The starting design is a nanobody of 124 residues, modelled against a ketosteroid isomerase-related protein from Actinomycetes.

Target sequence: MTTALELLPYMSYPAVLDHLADDVEWHLPVSLWEGVGGAHVGRENVEAMLKKVMTEFYDPEQMTPEILAAFGTETHASMVFTMNAITRWGQQYRNSYSIVIEAAEGKITKVLEVFDTKNLFDTMDNSKLG

Starting nanobody: QVQLQESGGGLEQAGDSLRLSCAASGLTFSTYNMGWFRQAPGKEREFVAYIFSSGSPPYYTNSVKGRFTISRDNAKNTVYLQMNSLKPEDTAVYYCARDKGDVTYIRDASSYYWGQGTQVTVSS

Predicted complex (target, then binder):
């Protein structure tokens, strides 16, 4: 069975979609935009959220993480990284992220994602989010 | 006792390639995750690369991404580090490392059993 530590490298879009449990939860900072912030429960909801974020905010072909820490066990793993990305509007975006994942039966069952929301909002123009 | 023996180090010019090997003893090599670290003079041992037993994509420290490739041959109980486009800053003793396997901190030296090291020197 693929462990949580072994699942960490697949935490990218769209690769992650093949590793989600049916009952997966994905938690984003609550202060984000309507429809994005907070808890997303169930595979269908999580896939919809990821698609929205990746098609509306970022160019997934221009995302380059710098791994600062990676650790885990069979059931839990975490990665701390700096993400360098380009927004859909061509703005450079650099931010620090922490994720914790939980896994069972070779699938991701929970993701807790934390990052500097002020840095994100400062990077994005309100006219481009609309 | 865990025994790891590195080989393949040497003196190279900037831009050259070099392949390091690490022979591991033990019947359970195929179940262990493995890594490479390096230690330059006067510096602490630093993470270079990590390879899973499961076939998951390997991790690399940023300064070697695109230049170095970690691989393994379970039939030979061997881990490799292919080092391309060598730079003088790659000069270090390179250590093969076996993940202890309980709680893994991939970049932390305390998670590993160590080999003896092999010297790589890259002149400008």
């Amino acid at each position: 069975m693929t462990t949580a530590l072994e699942l960490l490298p697949y935490m990218s879009y769209p690769a992650v979609l093949d590793h989600l449990a049916d009952d997966v939860e994905w938690h984003l900072p609550v202060s984000l935009w309507e429809g994005v912030g907070g808890a997303h429960v169930g595979r269908e909801n999580v896939e919809a959220m990821l698609k929205k974020v990746m098609t509306e905010f970022y160019d997934p072909e221009q995302m380059t993480p710098e791994i600062l820490a990676a650790f885990g066990t069979e059931t839990h793993a975490s990665m701390v990284f700096t993400m360098n990305a380009i927004t859909r509007w061509g703005q450079q975006y650099r931010n620090s992220y922490s994720i914790v994942i939980e896994a069972a039966e070779g699938k991701i069952t929970k993701v807790l994602e934390v990052f500097d929301t002020k840095n994100l909002f400062d990077t994005m123009d309100n006219s481009k989010l609309g | 006792q865990v025994q790891l023996q590195e080989s393949g180090g040497g003196l190279e010019q900037a831009g050259d390639s070099l392949r390091l090997s690490c022979a591991a003893s033990g019947l359970t090599f195929s179940t262990y995750n493995m890594g490479w670290f390096r230690q330059a003079p006067g510096k602490e041992r630093e993470f270079v690369a990590y390879i899973f037993s499961s076939g998951s994509p390997p991790y690399y420290t940023n300064s070697v991404k695109g230049r170095f490739t970690i691989s393994r041959d379970n039939a030979k109980n061997t881990v490799y580090l292919q080092m391309n486009s060598l730079k003088p800053e790659d000069t270090a003793v390179y250590y093969c490392a076996r993940d202890k396997g309980d709680v893994t901190y991939i970049r932390d030296a305390s998670s590993y059993y160590w080999g003896q090291g092999t010297q790589v020197t890259v002149s400008s």

Residues are numbered sequentially along each chain, without an antibody numbering scheme. The structures are computed, and every effect on binding is a judgment from a model's rating of the interface, not a measurement.

The nanobody spans a helix and a neighboring stretch of strand. In CDR2, Phe52, Ser54, Ser56, Pro57 and Tyr59 cover a helical patch made of the target's Leu5, Glu6, Pro9 and Tyr10. CDR3 runs along the strand, where binder Thr104 and Ile106 form backbone hydrogen bonds with target Gly72 and Ala70. Framework residues Asn62 and Lys65 reach the target's Glu66 and Pro65.

## Round 1: Thr104 to Gln

Changing Thr104 to Gln in CDR3 is expected to reduce affinity sharply. The threonine rests against target Leu5 while its backbone bonds to Gly72. With glutamine, the model cannot place the nanobody reliably, perhaps because the longer side chain does not fit so close to the target.

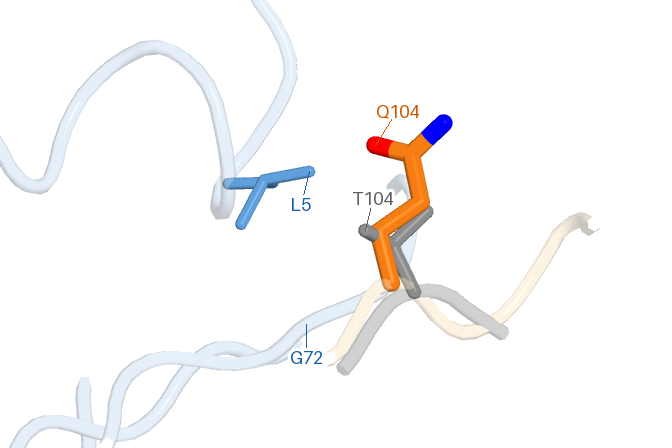
Thr104 to Gln beside Leu5 and Gly72, with the old side chain in gray, the new one in orange and target residues in blue. Here and below, any dashes link polar atoms that lie close in one sampled model; some don't hold up in repeat predictions, and the text doesn't count them.

## Round 2: Tyr105 to Ile

Mutating Tyr105 to Ile gives a design that is inferior by the score. Both side chains touch target Phe71, but binder Ile106 loses contact with Leu5, even as binder Arg107 gains a hydrogen bond to the backbone of Ile67. Isoleucine branches close to the backbone and may nudge CDR3 out of position.

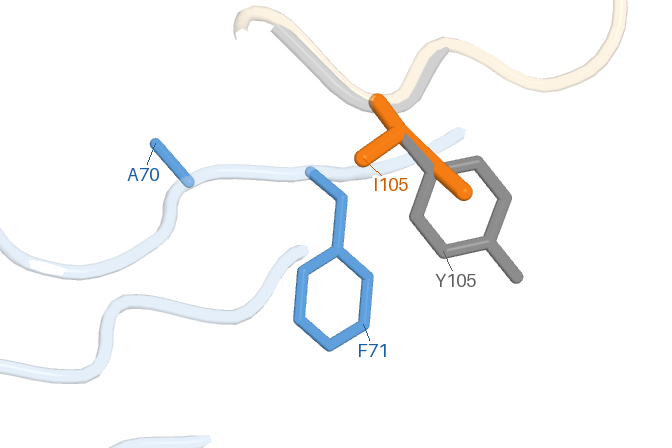
Tyr105 to Ile, with target Ala70 and Phe71.

## Round 3: Ser56 to Ile

Ser56 to Ile, in CDR2, is predicted to be very damaging. The serine hydrogen-bonds to the backbone of target Glu6, and the variant has no dependable binding pose. Isoleucine adds bulk and lacks a hydroxyl, and either could matter this near the helix.

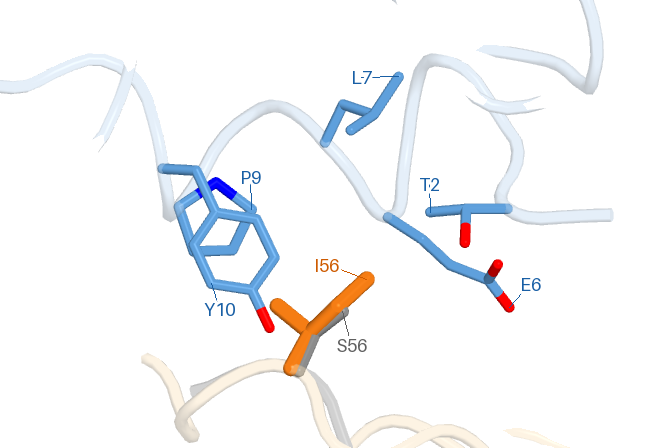
Ser56 to Ile laid onto the earlier pose, near target Glu6, Pro9 and Tyr10.

## Round 4: Tyr50 to Arg

Replacing Tyr50 with Arg is expected to reduce affinity greatly. This CDR2 tyrosine only grazes target Leu5, yet the modelled complex becomes uncertain without it. The ring may support the binding loops, and a charge is a poor neighbor for leucine.

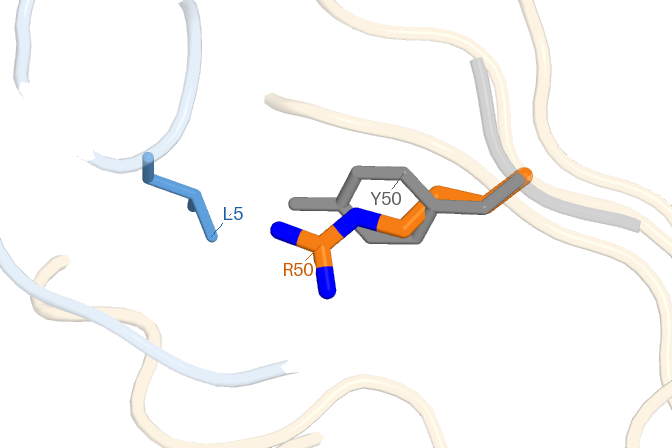
Tyr50 to Arg overlaid on the earlier pose, beside target Leu5.

## Round 5: Asp102 to Phe

With Asp102 mutated to Phe, the design is far inferior by the score. The aspartate sits in CDR3 at the fringe of target Gly72 and Thr73, and the variant finds no convincing placement. Such faint contacts do not explain the loss, though aspartate may help shape the loop.

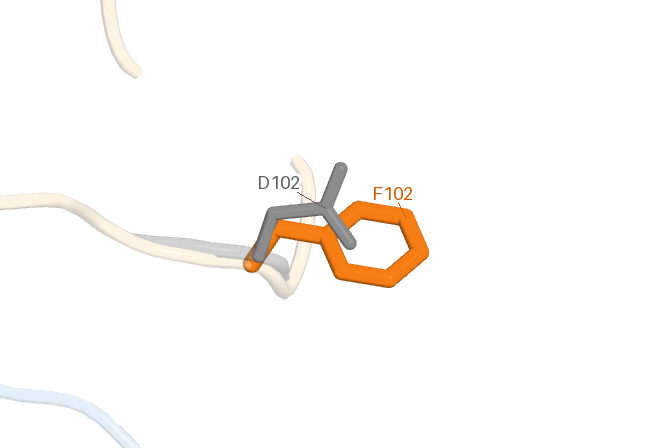
Asp102 to Phe laid onto the earlier pose, with no target residue close enough to draw.

## Round 6: Ile106 to Val

Ile106 to Val is predicted to be tolerated, scoring about level with the working design, which keeps its isoleucine. The shorter valine no longer reaches target Leu5, but it still lies against Ala70 and makes the backbone hydrogen bond there. The Ala70 interactions seem to be the more important part of this position's job.

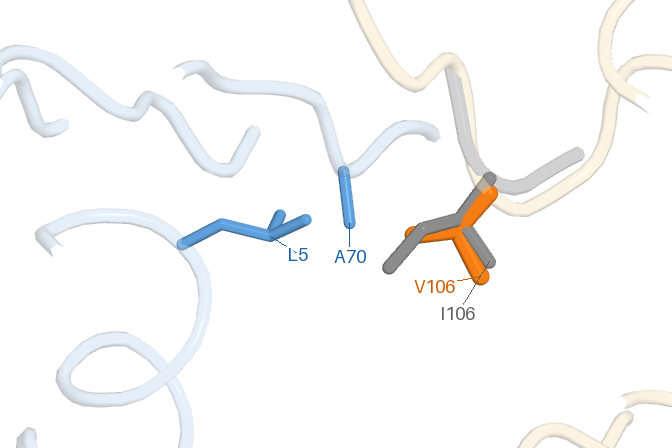
Ile106 to Val, with target Leu5 and Ala70.

## Round 7: Ser56 to Arg

A steep drop in affinity is expected from Ser56 to Arg. Serine's hydrogen bond to the target's Glu6 backbone again gives way to an unsettled complex. Arginine can donate hydrogen bonds and could pair with a glutamate, so this result and the isoleucine one together suggest that space is tight.

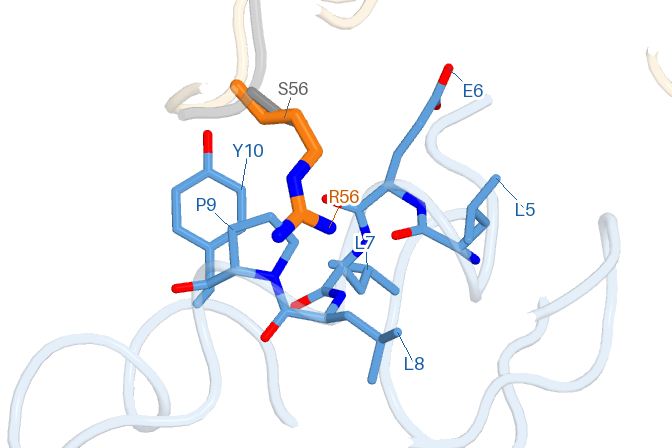
Ser56 to Arg overlaid on the earlier pose, along the target helix from Leu5 to Tyr10.

## Round 8: Phe52 to Ile

Swapping Phe52 for Ile is predicted to be severely damaging. The CDR2 ring spreads across target Leu5, Glu6 and Pro9, whereas isoleucine yields no trustworthy pose. Hydrophobicity alone appears insufficient, and the helix probably needs the ring's broad, flat face.

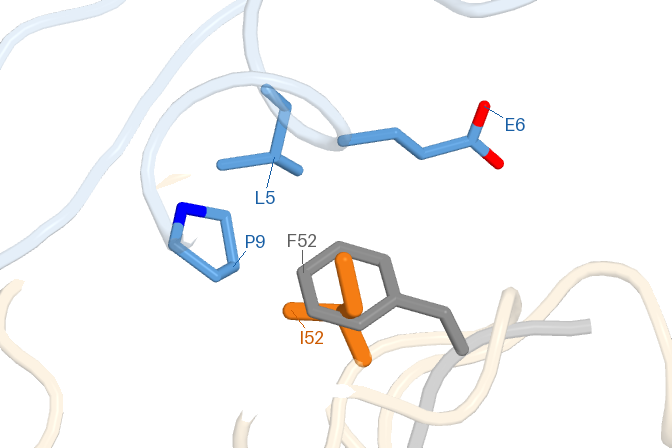
Phe52 to Ile, with target Leu5, Glu6 and Pro9.

## Round 9: Pro57 to Trp

Pro57 to Trp is much inferior by the score. The proline nestles against target Pro9 and Tyr10, and with tryptophan the model loses confidence in the arrangement. The large ring may crowd the helix, and removing proline may also loosen the CDR2 turn.

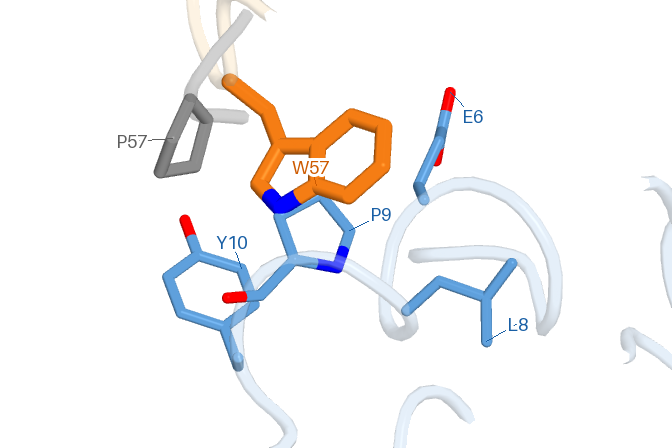
Pro57 to Trp laid onto the earlier pose, near target Pro9 and Tyr10.

## Round 10: Tyr32 to Asp

Mutating Tyr32 to Asp in CDR1 is expected to enhance affinity, and the variant becomes the working design. Neither residue makes lasting contact with the target, so the contacts offer no explanation. An indirect effect on the neighboring loops is possible.

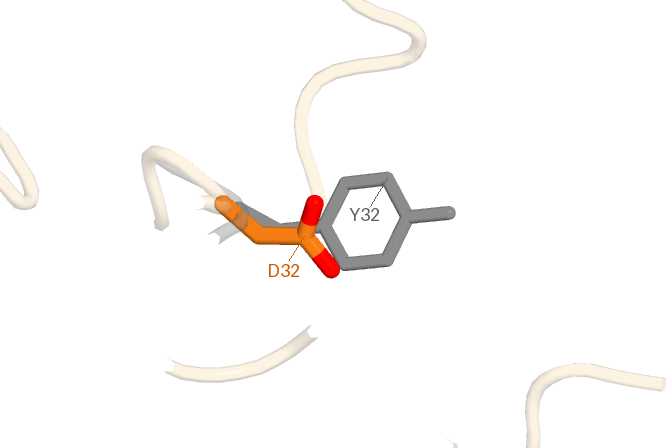
Tyr32 to Asp, with no target residue near enough to show.

## Round 11: Tyr105 to Asn

Tyr105 to Asn is predicted to be highly damaging. Tyrosine lies against target Phe71, while the asparagine variant cannot be positioned with any certainty. A short, polar amide probably covers that hydrophobic ring poorly.

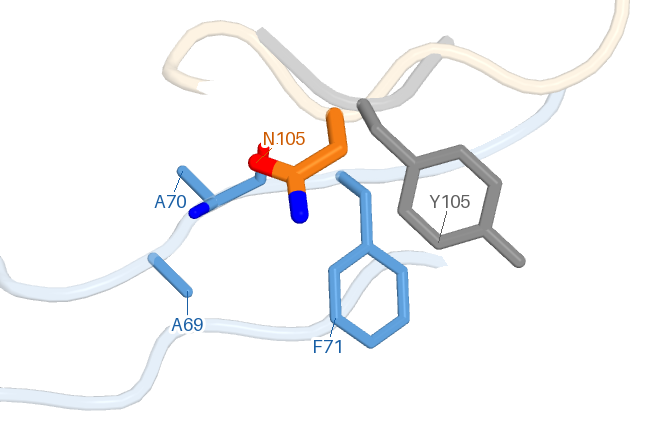
Tyr105 to Asn, with target Ala69, Ala70 and Phe71.

## Round 12: Thr104 to Met

Putting Met in place of Thr104 is expected to reduce affinity substantially. Threonine's contact with target Leu5 and its backbone bond to Gly72 give way to an unreliable pose. Polar glutamine and nonpolar methionine fare alike, which hints that a long side chain is unwelcome here.

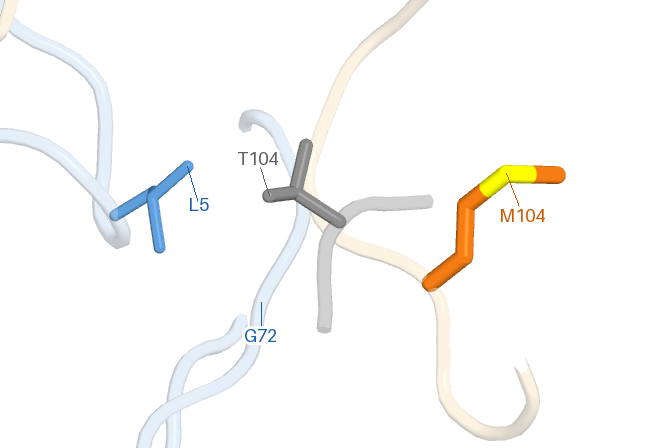
Thr104 to Met overlaid on the earlier pose, beside target Leu5 and Gly72.

## Round 13: Arg107 to Phe

Arg107 to Phe is predicted to be advantageous, and it joins Asp32 in the working design. This CDR3 arginine hydrogen-bonded to the backbone of target Leu68 at the start, but by now it only skims the strand from Ile67 to Ala70. Phenylalanine settles against Ile67, Leu68 and Ala69, a nonpolar surface that plausibly suits a ring better than a charge.

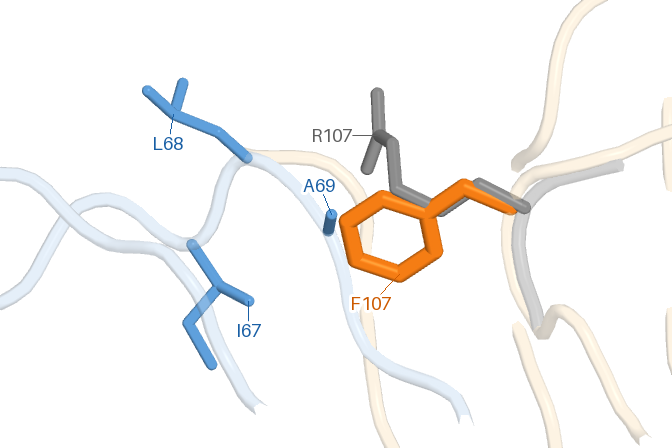
Arg107 to Phe, with target Ile67, Leu68 and Ala69.

## Round 14: Thr104 to Ile

The Thr104 to Ile variant is far inferior by the score. Isoleucine keeps both the contact with target Leu5 and the backbone bond to Gly72, though binder Tyr59 loses a contact with Ala70 that the working design has picked up. That hardly accounts for so large a drop. Every replacement here is bigger than threonine and lacks its hydroxyl, so either feature could matter.

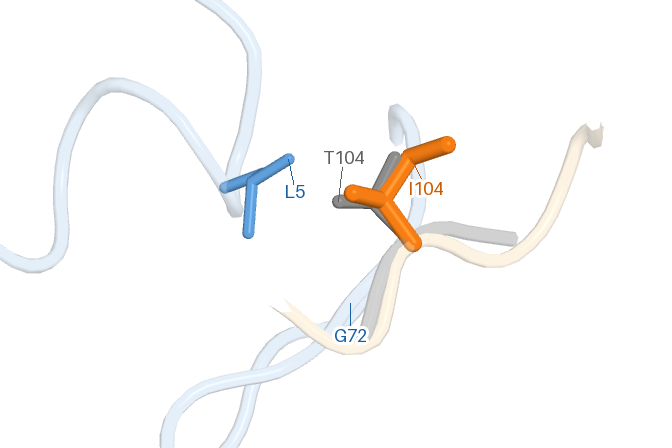
Thr104 to Ile, with target Leu5 and Gly72.

## Round 15: Phe107 to Ile

Changing Phe107 to Ile is expected to reduce affinity. Where the ring spans target Ile67, Leu68 and Ala69, isoleucine reaches only Ile67. Binder Tyr59 also lets go of Ala70, and binder Ile106 of Leu5. The patch seems to reward broad nonpolar coverage.

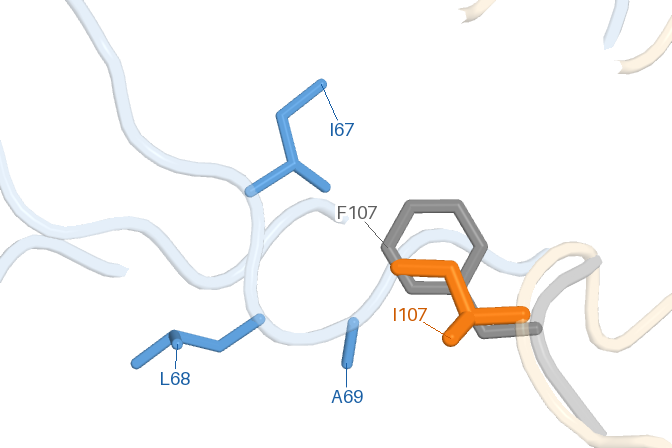
Phe107 to Ile, with target Ile67, Leu68 and Ala69.

## Round 16: Tyr50 to Arg

Tried on the working design with Asp32 and Phe107, Tyr50 to Arg is again predicted to be very damaging. This time a pose holds, with arginine brushing target Leu5 as lightly as tyrosine does, but binder Tyr59 parts from Ala70. Both results fit a supporting role for the tyrosine.

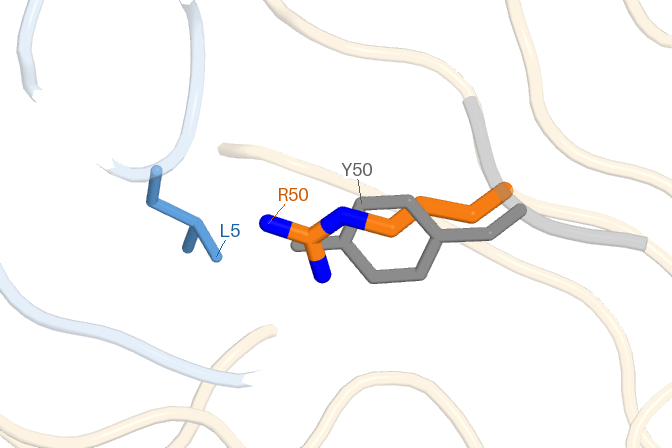
Tyr50 to Arg, beside target Leu5.

## Round 17: Tyr105 to Met

Tyr105 to Met leaves predicted affinity about unchanged, and the working design retains tyrosine. Methionine maintains the contact with target Phe71, although binder Phe107 slips off Ala69. Set beside isoleucine and asparagine, this suggests that the position needs nonpolar reach without early branching, and that a ring is optional.

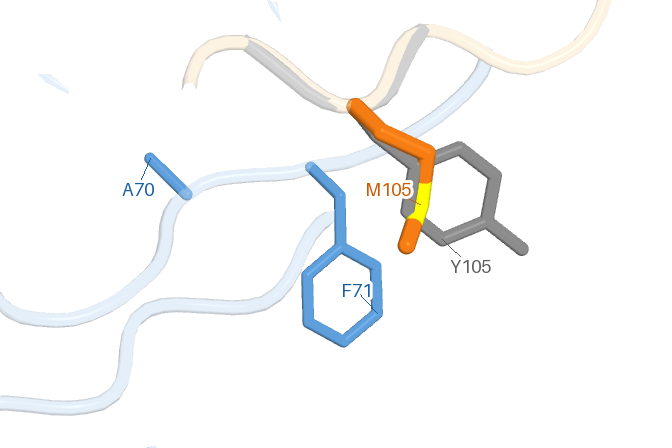
Tyr105 to Met, with target Ala70 and Phe71.

## Round 18: Asn33 to Ile

Asn33 to Ile, in CDR1, is markedly inferior by the score. Isoleucine turns a glancing contact with target Leu5 into a firm one, but binder Tyr59 loses both Pro9 and Ala70. The new contact may come at the price of shifting CDR2.

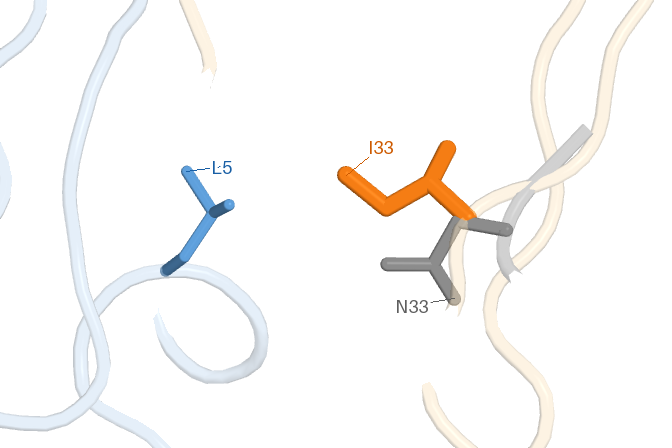
Asn33 to Ile, beside target Leu5.

## What the target wants

The best design carries Tyr32 to Asp and Arg107 to Phe. It is far superior to the start by the score, and its interface is predicted with confidence.

Final nanobody: QVQLQESGGGLEQAGDSLRLSCAASGLTFSTDNMGWFRQAPGKEREFVAYIFSSGSPPYYTNSVKGRFTISRDNAKNTVYLQMNSLKPEDTAVYYCARDKGDVTYIFDASSYYWGQGTQVTVSS

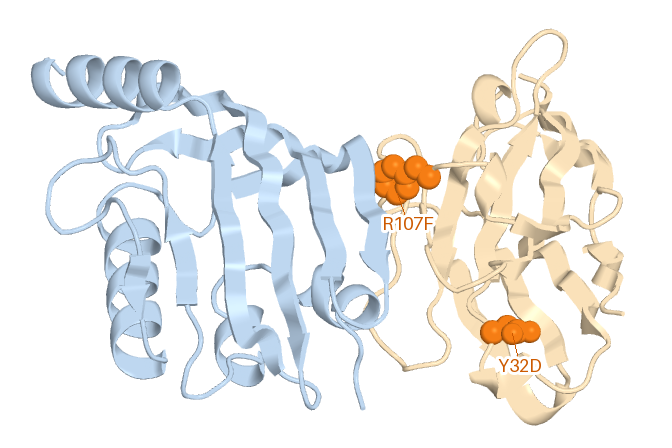
The final complex, with the target in pale blue, the binder in pale orange and the side chains that differ from the start as orange spheres.

Against the target's helix, the predictions favor a flat aromatic ring at binder position 52, a small serine at 56 and a compact proline at 57. Binder Tyr59 bridges helix and strand, and several lower-scoring variants lose its contact with target Ala70.

Along the strand, they favor backbone pairing from binder positions 104 and 106 to target Gly72 and Ala70. Position 104 does best with threonine, while 106 accepts isoleucine or valine. Tyrosine or methionine at 105 suits target Phe71, and phenylalanine at 107 covers Ile67 through Ala69 better than arginine or isoleucine. Away from the interface, aspartate is preferred to tyrosine at 32, for reasons that remain unclear.

The predictions argue against extra bulk at binder positions 56, 57 and 104, and against trading the rings at 52, 105 or 107 for isoleucine. They also favor keeping binder Asn33, Tyr50 and Asp102, which make little contact with the target but were costly to replace in each case tried.